Biochemist: The target is a DUF433 domain-containing protein: MKKIIKVTSQGISLDQFIIWAVAEKIGILNQPVDDPAFLGITYRSGASGMRVPVLQGTGLRVQTVVIANQQWGLSVPQIADEYNLSENQVHEALAFYVAHSQEIDRAIAAEQAFESHHV

The starting antibody Fv, numbered sequentially along each chain, is: VH: EVQLVQSGAEVKKPGDSLKISCKGSGYDFTRGFIGWVRQKPGKGLEWMGIILVRYDITRYSPSSLGQVSISVDKSISTAYLQWSSLKASDTAMYYCARIPAEPNPDSFALAFDYWGQGTLVTVSS VL: QSVLTQPPSVSAAPGQKVTISCSGSNSNFRFSEVSWYQQLPETAPKLLIYENSKRPSGIPDRFSGSKSGTSATLGITGLQTGDEADYYCGTLHESSLYTVFGTGTKVTVL

The two are predicted to dock like this:
């Protein structure tokens, strides 16, 4: 049973502070690991130490392929040609996106939130 | 060596049309992007827009959308920035710059790695 | 529109170090990779630093970059008169391909 104790310097309860600190630590420890269904996709550290999925051996992010397909309207062969990839690599990145769409959509949205403003 | 060579300075009047050019050499011009950046007298750098060269796909800054047109002629490795009707506020230095398509395995950040020398456009009545 | 704020000017004597800050207008800047550009008087900008801290070939190691949270920093050690220039930070994001440039910093060698 948790007790609510006010944290003097921040105006939040001790329970809320502990829950927040644990959630932050779990987020750091729960950084994504390779999905064995996608051998051509791995994670690397990006900005701020966040791990991002990339096509193995290339450094090209899965979200780059997704953006090229969905926002730029390029077909699989066109993406393969532009980024010097095989069509199989492009297909695997798009299939990875289908399986991990919430993760990838959040990464894309985070970039857009910095860029966007209503000026 | 990678080079972007821009057309010469222009002196124009409000209402004139204008098309300035940026010719690339030393690399496969059809790969990657060409961006346009303006610098008004005494001011900083302002991004205007970008073109994915191979597929003629463009994006514009909010201030440039509907005001200029970005295009490319792949057969002569040349990108263009075009106005149908210039304004006095278009007086600026205009730079083209490239973004390569093939980031190395250790990087996925995009940057303008090579720049043209600039084209000064002066619009005065 | 998001703004990357830089000090208007910095100055130091030859041989000394200067640092130039670049601060994003909102907290999502912490997810952005930063590039730095040098613009010598009456010349085109030149890429100096990409991906926060990496140097293109031909850029001497007295130019350094770093990023921590919502702030990026360009460092110049061994300051030379040839370093008098305007310096801009910038970001370019894949999803929109919009580039946000910093407000610019004039470096003066005393």
């Amino acid at each position: 049973m948790k007790k609510i104790i006010k944290v003097t310097s921040q105006g939040i309860s001790l329970d809320q502070f502990i829950i927040w600190a644990v959630a932050e630590k779990i987020g750091i420890l729960n950084q994504p690991v390779d999905d064995p269904a996608f051998l051509g996709i791995t994670y690397r550290s990006g900005a701020s130490g966040m791990r991002v999925p990339v096509l193995q051996g290339t450094g090209l992010r899965v979200q780059t392929v997704v953006i090229a397909n969905q926002q730029w309207g390029l077909s699989v062969p066109q993406i393969a040609d532009e980024y010097n990839l095989s069509e199989n690599q492009v297909h695997e990145a798009l299939a990875f996106y289908v399986a991990h769409s919430q993760e990838i959509d959040r990464a894309i949205a985070a970039e857009q939130a910095f860029e966007s403003h209503h000026v | 060596e990678v080079q972007l060579v821009q057309s010469g300075a222009e002196v124009k009047k409000p209402g004139d049309s204008l098309k300035i050019s940026c010719k690339g050499s030393g690399y496969d011009f059809t790969r990657g992007f060409i961006g346009w950046v303006r610098q008004k007298p005494g001011k900083g750098l302002e991004w205007m827009g970008i073109i994915l060269v191979r597929y003629d796909i463009t994006r514009y800054s909010p201030s440039s959308l509907g005001q200029v047109s970005i295009s490319v002629d792949k057969s002569i490795s040349t990108a263009y920035l075009q106005w149908s009707s210039l304004k006095a506020s278009d007086t600026a230095m205009y730079y083209c710059a490239r973004i390569p398509a093939e980031p190395n395995p250790d990087s996925f950040a995009l940057a303008f790695d090579y720049w043209g020398q600039g084209t000064l456009v002066t619009v005065s009545s | 529109q998001s703004v990357l704020t830089q000090p208007p000017s910095v100055s130091a004597a030859p041989g000394q170090k200067v640092t130039i800050s670049c601060s994003g207008s909102n907290s999502n800047f912490r997810f952005s990779e930063v590039s730095w550009y040098q613009q010598l008087p009456e010349t085109a900008p030149k890429l100096l630093i990409y991906e926060n801290s990496k140097r293109p070939s031909g850029i001497p190691d007295r130019f350094s970059g770093s990023k921590s949270g919502t702030s990026a920093t360009l460092g110049i050690t061994g300051l030379q008169t040839g370093d008098e220039a305007d310096y801009y930070c910038g970001t370019l994001h894949e999803s929109s391909l919009y580039t946000v440039f910093g407000t610019g910093t004039k470096v003066t060698v005393l």

Structural biologist: Every structure and outcome here is a computed prediction, not a laboratory measurement.

Biochemist: Light-chain F31 rests against target A110. Rank F31Y against the starting design: which binds more strongly?

Structural biologist: Neither; they are predicted to be equivalent. Tyrosine keeps the A110 contact, so the ring seems to do the work and the hydroxyl adds little. F31 stays.

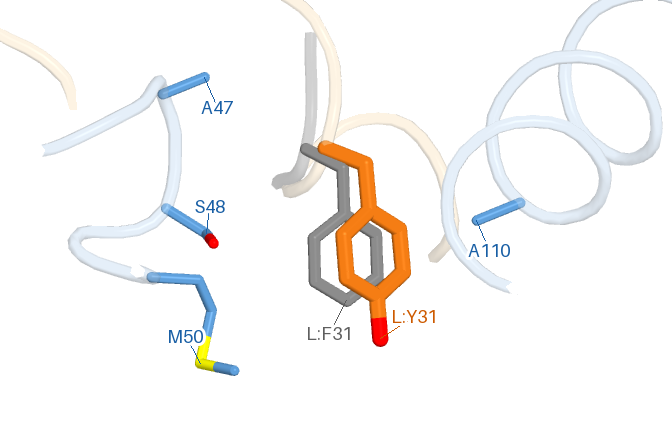
Light-chain F31Y, with the old side chain gray, the new one orange, and target A47, S48, M50 and A110 blue. Each close-up shows one of several predicted models, with close polar atoms joined by dashes; the discussion ignores those that don't recur across predictions.

Biochemist: Light-chain S95 touches target I67 and Q112. Is S95R a gain, a loss or a wash?

Structural biologist: A predicted wash, so serine stays. Arginine hydrogen-bonds to target Q71, but the old contacts go, and heavy-chain F108 leaves target R44 and V52. Those changes may cancel.

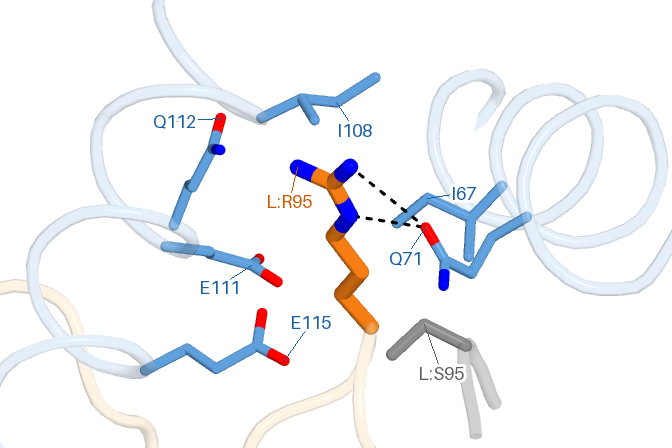
Light-chain S95R with target I67, Q71 and Q112.

Biochemist: Light-chain L97 lies against target W72. How does L97R affect the bound state?

Structural biologist: Its modelled stability is about the same, and leucine stays. Arginine still meets W72, perhaps because its hydrocarbon stem can stand in for leucine.

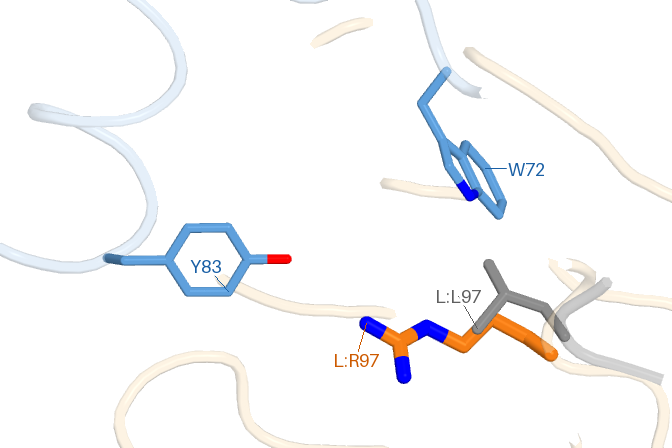
Light-chain L97R with target W72 and Y83.

Biochemist: Heavy-chain L52, in CDR-H2, contacts target W72 and E82. Is L52I worth making?

Structural biologist: Probably not; binding is predicted to fall. The mutant has no reliable pose, so contacts cannot explain why. Branching closer to the backbone may fit this spot poorly.

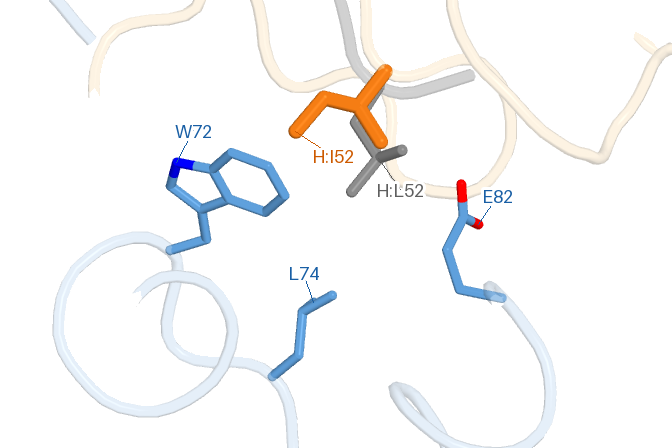
Heavy-chain L52I with target W72, L74 and E82.

Biochemist: Back to light-chain S95, beside target I67 and Q112. Is S95D tighter or looser than the running best?

Structural biologist: Looser, by prediction, and its placement is uncertain. Target E111 and E115 are nearby, so charge repulsion could explain why aspartate suffers where arginine is tolerated.

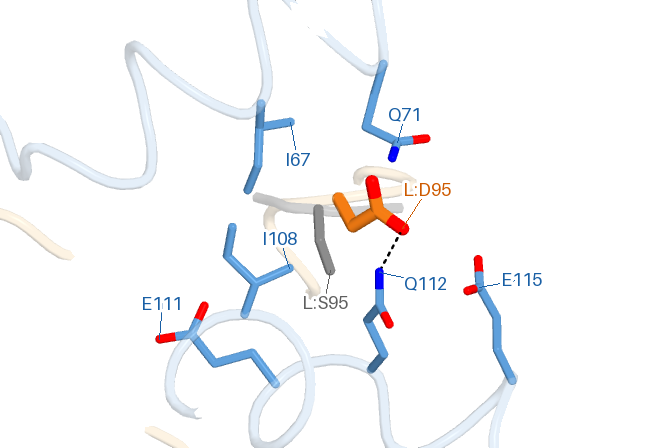
Light-chain S95D with target I67, E111, Q112 and E115.

Biochemist: Light-chain F31D replaces the ring on target A110 with a carboxylate. Which binds more strongly, mutant or running best?

Structural biologist: The running best is expected to. No dependable structure emerges for the mutant, but since tyrosine is tolerated, losing the ring or adding negative charge is the likely cost.

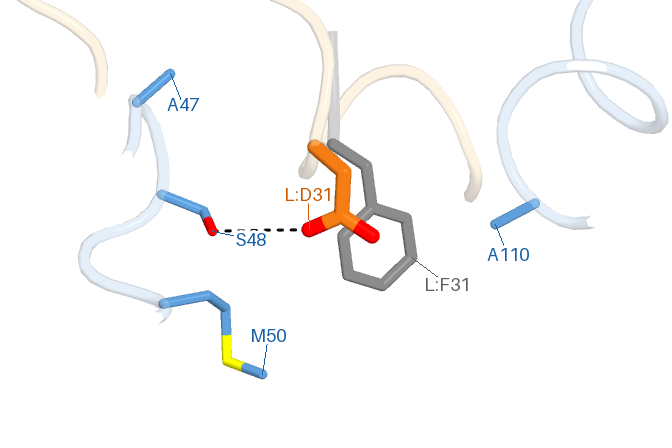
Light-chain F31D with target A47, S48, M50 and A110.

Biochemist: Light-chain E94 forms a salt bridge with target R61 and a hydrogen bond with T64, but sits near the like charge of target E111. E94L: gain, loss or wash?

Structural biologist: A predicted loss, with no trustworthy pose to inspect. Leucine can make neither polar interaction, which probably outweighs any relief from repulsion.

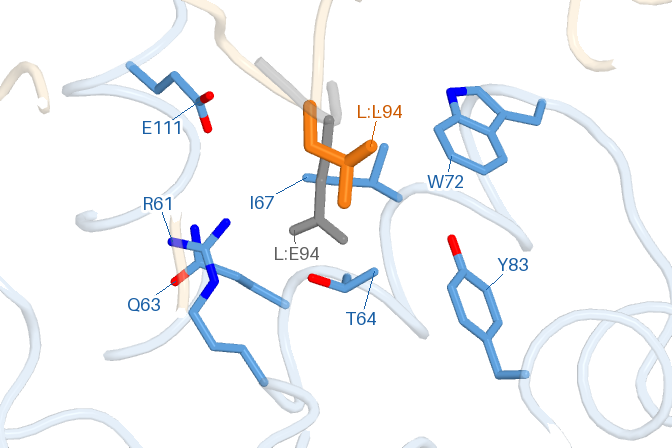
Light-chain E94L with target R61, T64 and E111.

Biochemist: Light-chain E33, in CDR-L1, only grazes target G46 and A47. What does E33F do to the bound state?

Structural biologist: It is predicted to stabilise it, and this mutant becomes the running best. The ring settles onto G46 and A47, whose small size plausibly leaves room for a flat side chain. Light-chain F31 also reaches target S48, and light-chain N52 hydrogen-bonds to the A47 backbone, although some packing by heavy-chain F108 and light-chain N26 is lost.

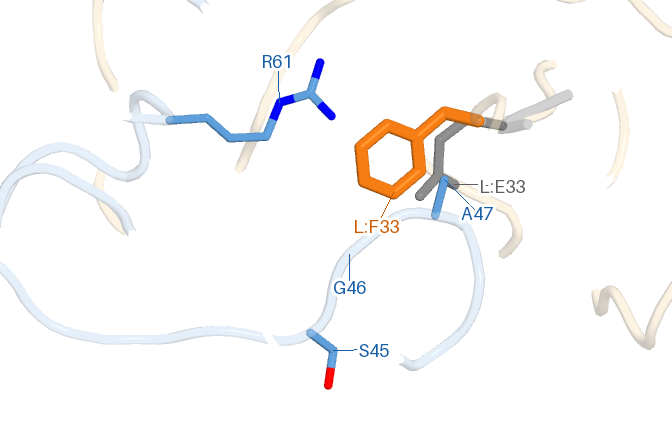
Light-chain E33F with target S45, G46, A47 and R61.

Biochemist: Next door, light-chain S32 makes only glancing contact with target A47. Is S32R worth adding?

Structural biologist: Probably, yes. A large gain in binding is predicted, so it joins E33F in the running best. Arginine lies along target E111, hydrogen-bonds to its backbone and forms a salt bridge with target E115. Light-chain S2 gains a hydrogen bond to E115 too. A long, positive side chain seems to reach an acidic patch that serine cannot.

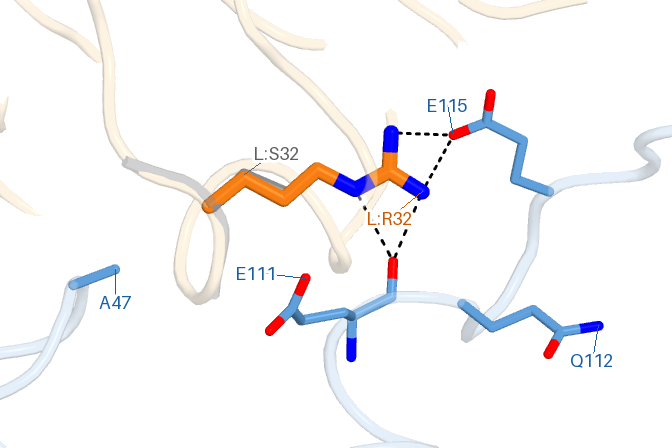
Light-chain S32R with target A47, E111, Q112 and E115.

Biochemist: Heavy-chain F108, in CDR-H3, now leans on target R44 and R61. Is F108L tighter or looser?

Structural biologist: It is modelled as looser. Leucine touches target L60 instead, while heavy-chain N104 loses its backbone hydrogen bond with target G59 and heavy-chain R31 its salt bridge with target D81. The new packing apparently fails to compensate.

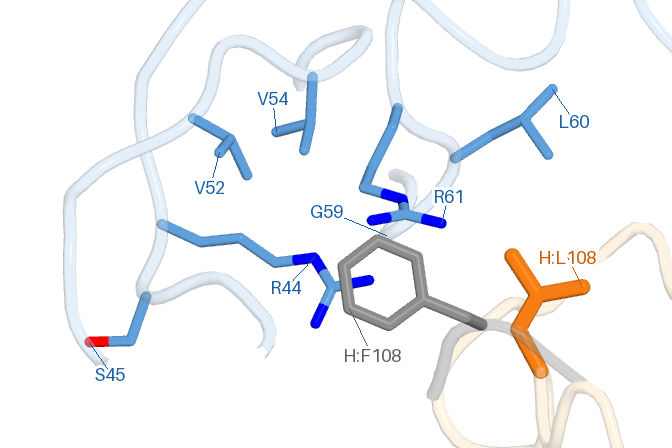
Heavy-chain F108L with target R44, G59, L60 and R61.

Biochemist: Heavy-chain A101 sits against target E82 and Y83. How does A101I rank against the running best?

Structural biologist: The running best is predicted to bind far more strongly. Isoleucine touches the same residues, but heavy-chain N104 loses its bond to target G59, and contacts shift elsewhere. The extra bulk may push CDR-H3 out of position.

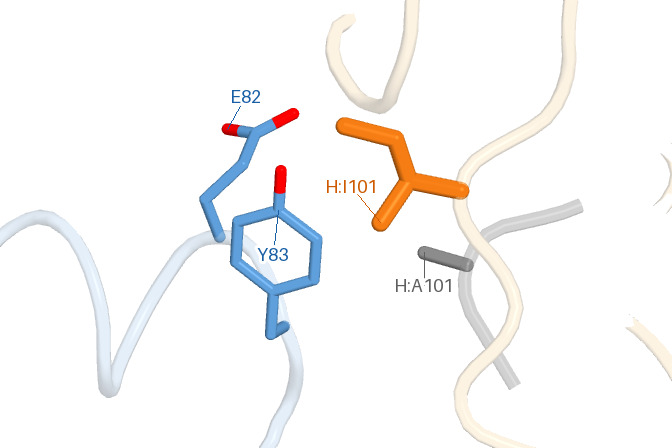
Heavy-chain A101I with target E82 and Y83.

Biochemist: And heavy-chain A101Y, at that same contact with target E82 and Y83: gain, loss or wash?

Structural biologist: A large computed loss. Tyrosine retains only Y83, and heavy-chain L52 also comes off E82. New hydrogen bonds elsewhere do not rescue it. Together with isoleucine, this suggests there is room only for something small, and alanine stays.

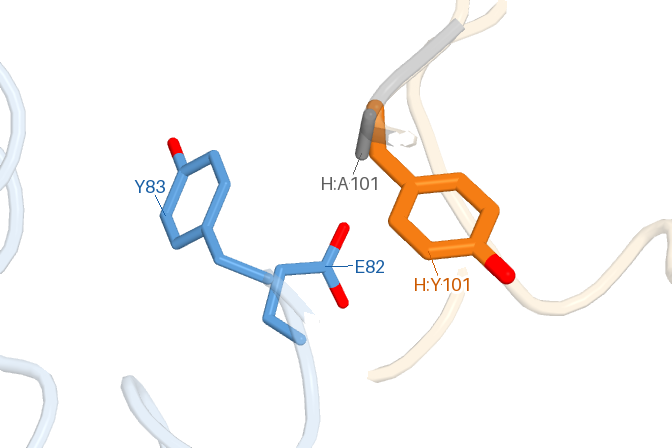
Heavy-chain A101Y with target E82 and Y83.

Biochemist: Light-chain F33 covers target G46 and A47. How would you characterise the effect of F33Y on the bound state?

Structural biologist: Predicted stability is essentially unaltered, so phenylalanine stays. Tyrosine keeps that packing and adds target R61, but heavy-chain R31 and R54 lose their salt bridges to target D81, possibly offsetting any benefit.

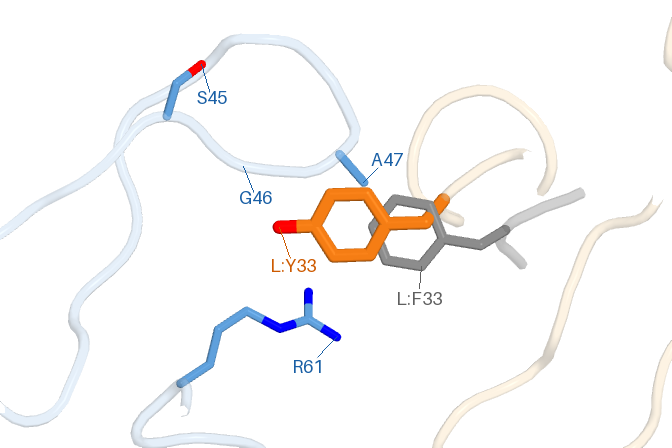
Light-chain F33Y with target G46, A47 and R61.

Biochemist: Light-chain N28 now touches target E111 and hydrogen-bonds to target E115 and the A113 backbone. Is N28W worth it?

Structural biologist: Probably not; binding is predicted to fall sharply. Tryptophan spreads across target E111, Q112 and A113 without those hydrogen bonds, and light-chain R32 and S2 lose their links to E115. Broader packing seems a poor trade for that polar network.

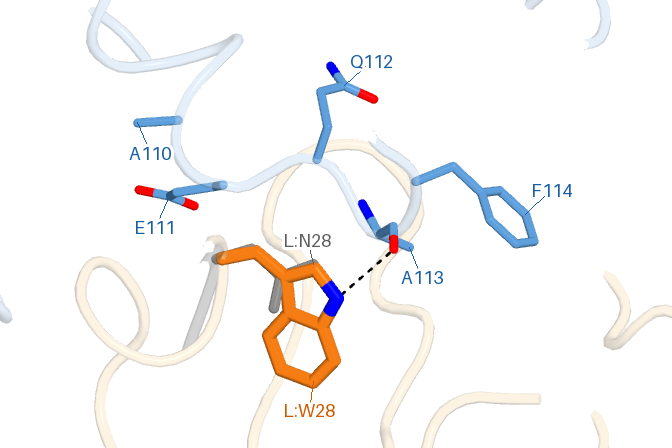
Light-chain N28W, with the old binder laid onto the new pose, beside target E111, Q112 and A113.

Biochemist: Heavy-chain F108H changes the ring against target R44 and R61. Tighter or looser than the running best?

Structural biologist: Tighter in the prediction, and it is carried forward. Histidine contacts target L60 and Y83, while heavy-chain P105 gains a backbone hydrogen bond with target G59, though heavy-chain R54 loses its salt bridge to target E82. Leucine also reaches L60, so that contact alone is unlikely to explain the gain. A compact, polar ring may fit beside Y83 while letting the loop pair with G59.

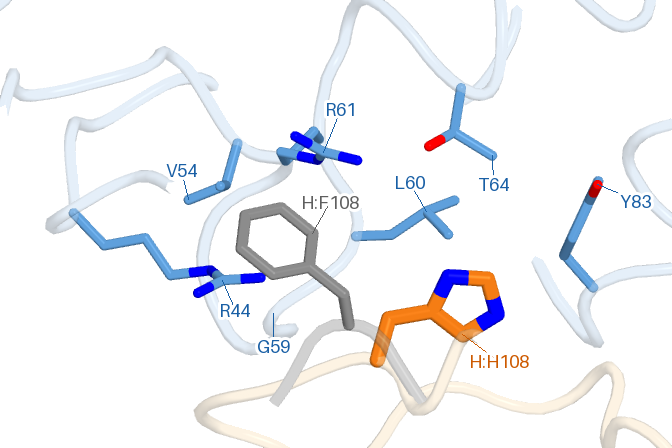
Heavy-chain F108H with target R44, G59, L60, R61 and Y83.

Biochemist: Heavy-chain F33, in CDR-H1, rests on target W72. Which binds more strongly, F33V or the running best?

Structural biologist: The running best, by a wide predicted margin. Valine makes no lasting contact with the target, presumably because it is too short. Heavy-chain R59 picks up contact with W72, but apparently cannot replace the ring.

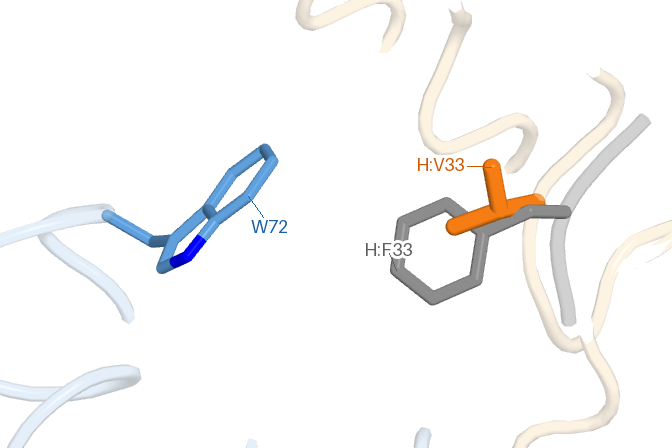
Heavy-chain F33V with target W72.

Biochemist: Which design is best overall?

Structural biologist: The one with light-chain S32R+E33F and heavy-chain F108H. It is predicted to bind far better than the start, with a confidently modelled interface: VH: EVQLVQSGAEVKKPGDSLKISCKGSGYDFTRGFIGWVRQKPGKGLEWMGIILVRYDITRYSPSSLGQVSISVDKSISTAYLQWSSLKASDTAMYYCARIPAEPNPDSHALAFDYWGQGTLVTVSS VL: QSVLTQPPSVSAAPGQKVTISCSGSNSNFRFRFVSWYQQLPETAPKLLIYENSKRPSGIPDRFSGSKSGTSATLGITGLQTGDEADYYCGTLHESSLYTVFGTGTKVTVL

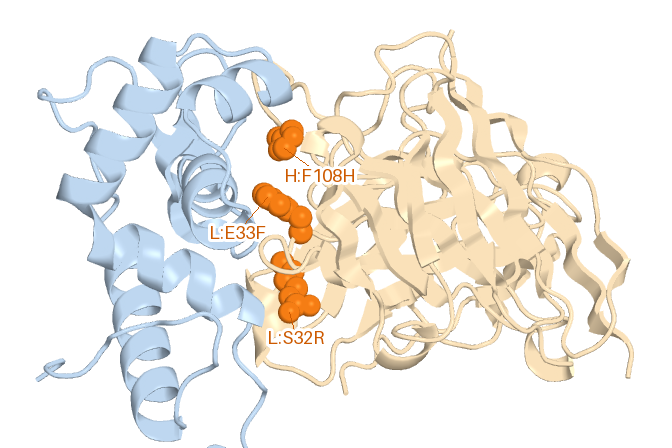
The whole final complex, with the target pale blue, the binder pale orange and side chains that differ from the start as orange spheres.

Biochemist: So what does this target want from a binder?

Structural biologist: On the light chain, the predictions favor aromatic rings at 31, against target A110, and at 33, over target G46 and A47; phenylalanine and tyrosine do about equally well. They favor arginine at light-chain 32, which keeps its hold on target E111 in the final model, although the E115 salt bridge does not persist. Light-chain E94 pairs with target R61 and T64, and light-chain 28 does much better as a small polar residue than as tryptophan.

On the heavy chain, they favor a small residue at 101 and histidine at 108, with the CDR-H3 backbone bonded to target G59. Heavy-chain F33 and L52 supply hydrophobic packing on target W72. Heavy-chain R31 and R54 form salt bridges with target D81, though no mutant tests them directly.

Arginine at light-chain 95 or 97 looks tolerable but brings no predicted gain. The predictions argue against aspartate at light-chain 31 or 95, leucine at light-chain 94 or heavy-chain 108, and isoleucine at heavy-chain 52. The largest expected losses come from adding bulk at heavy-chain 101 or light-chain 28, and from removing the ring at heavy-chain 33.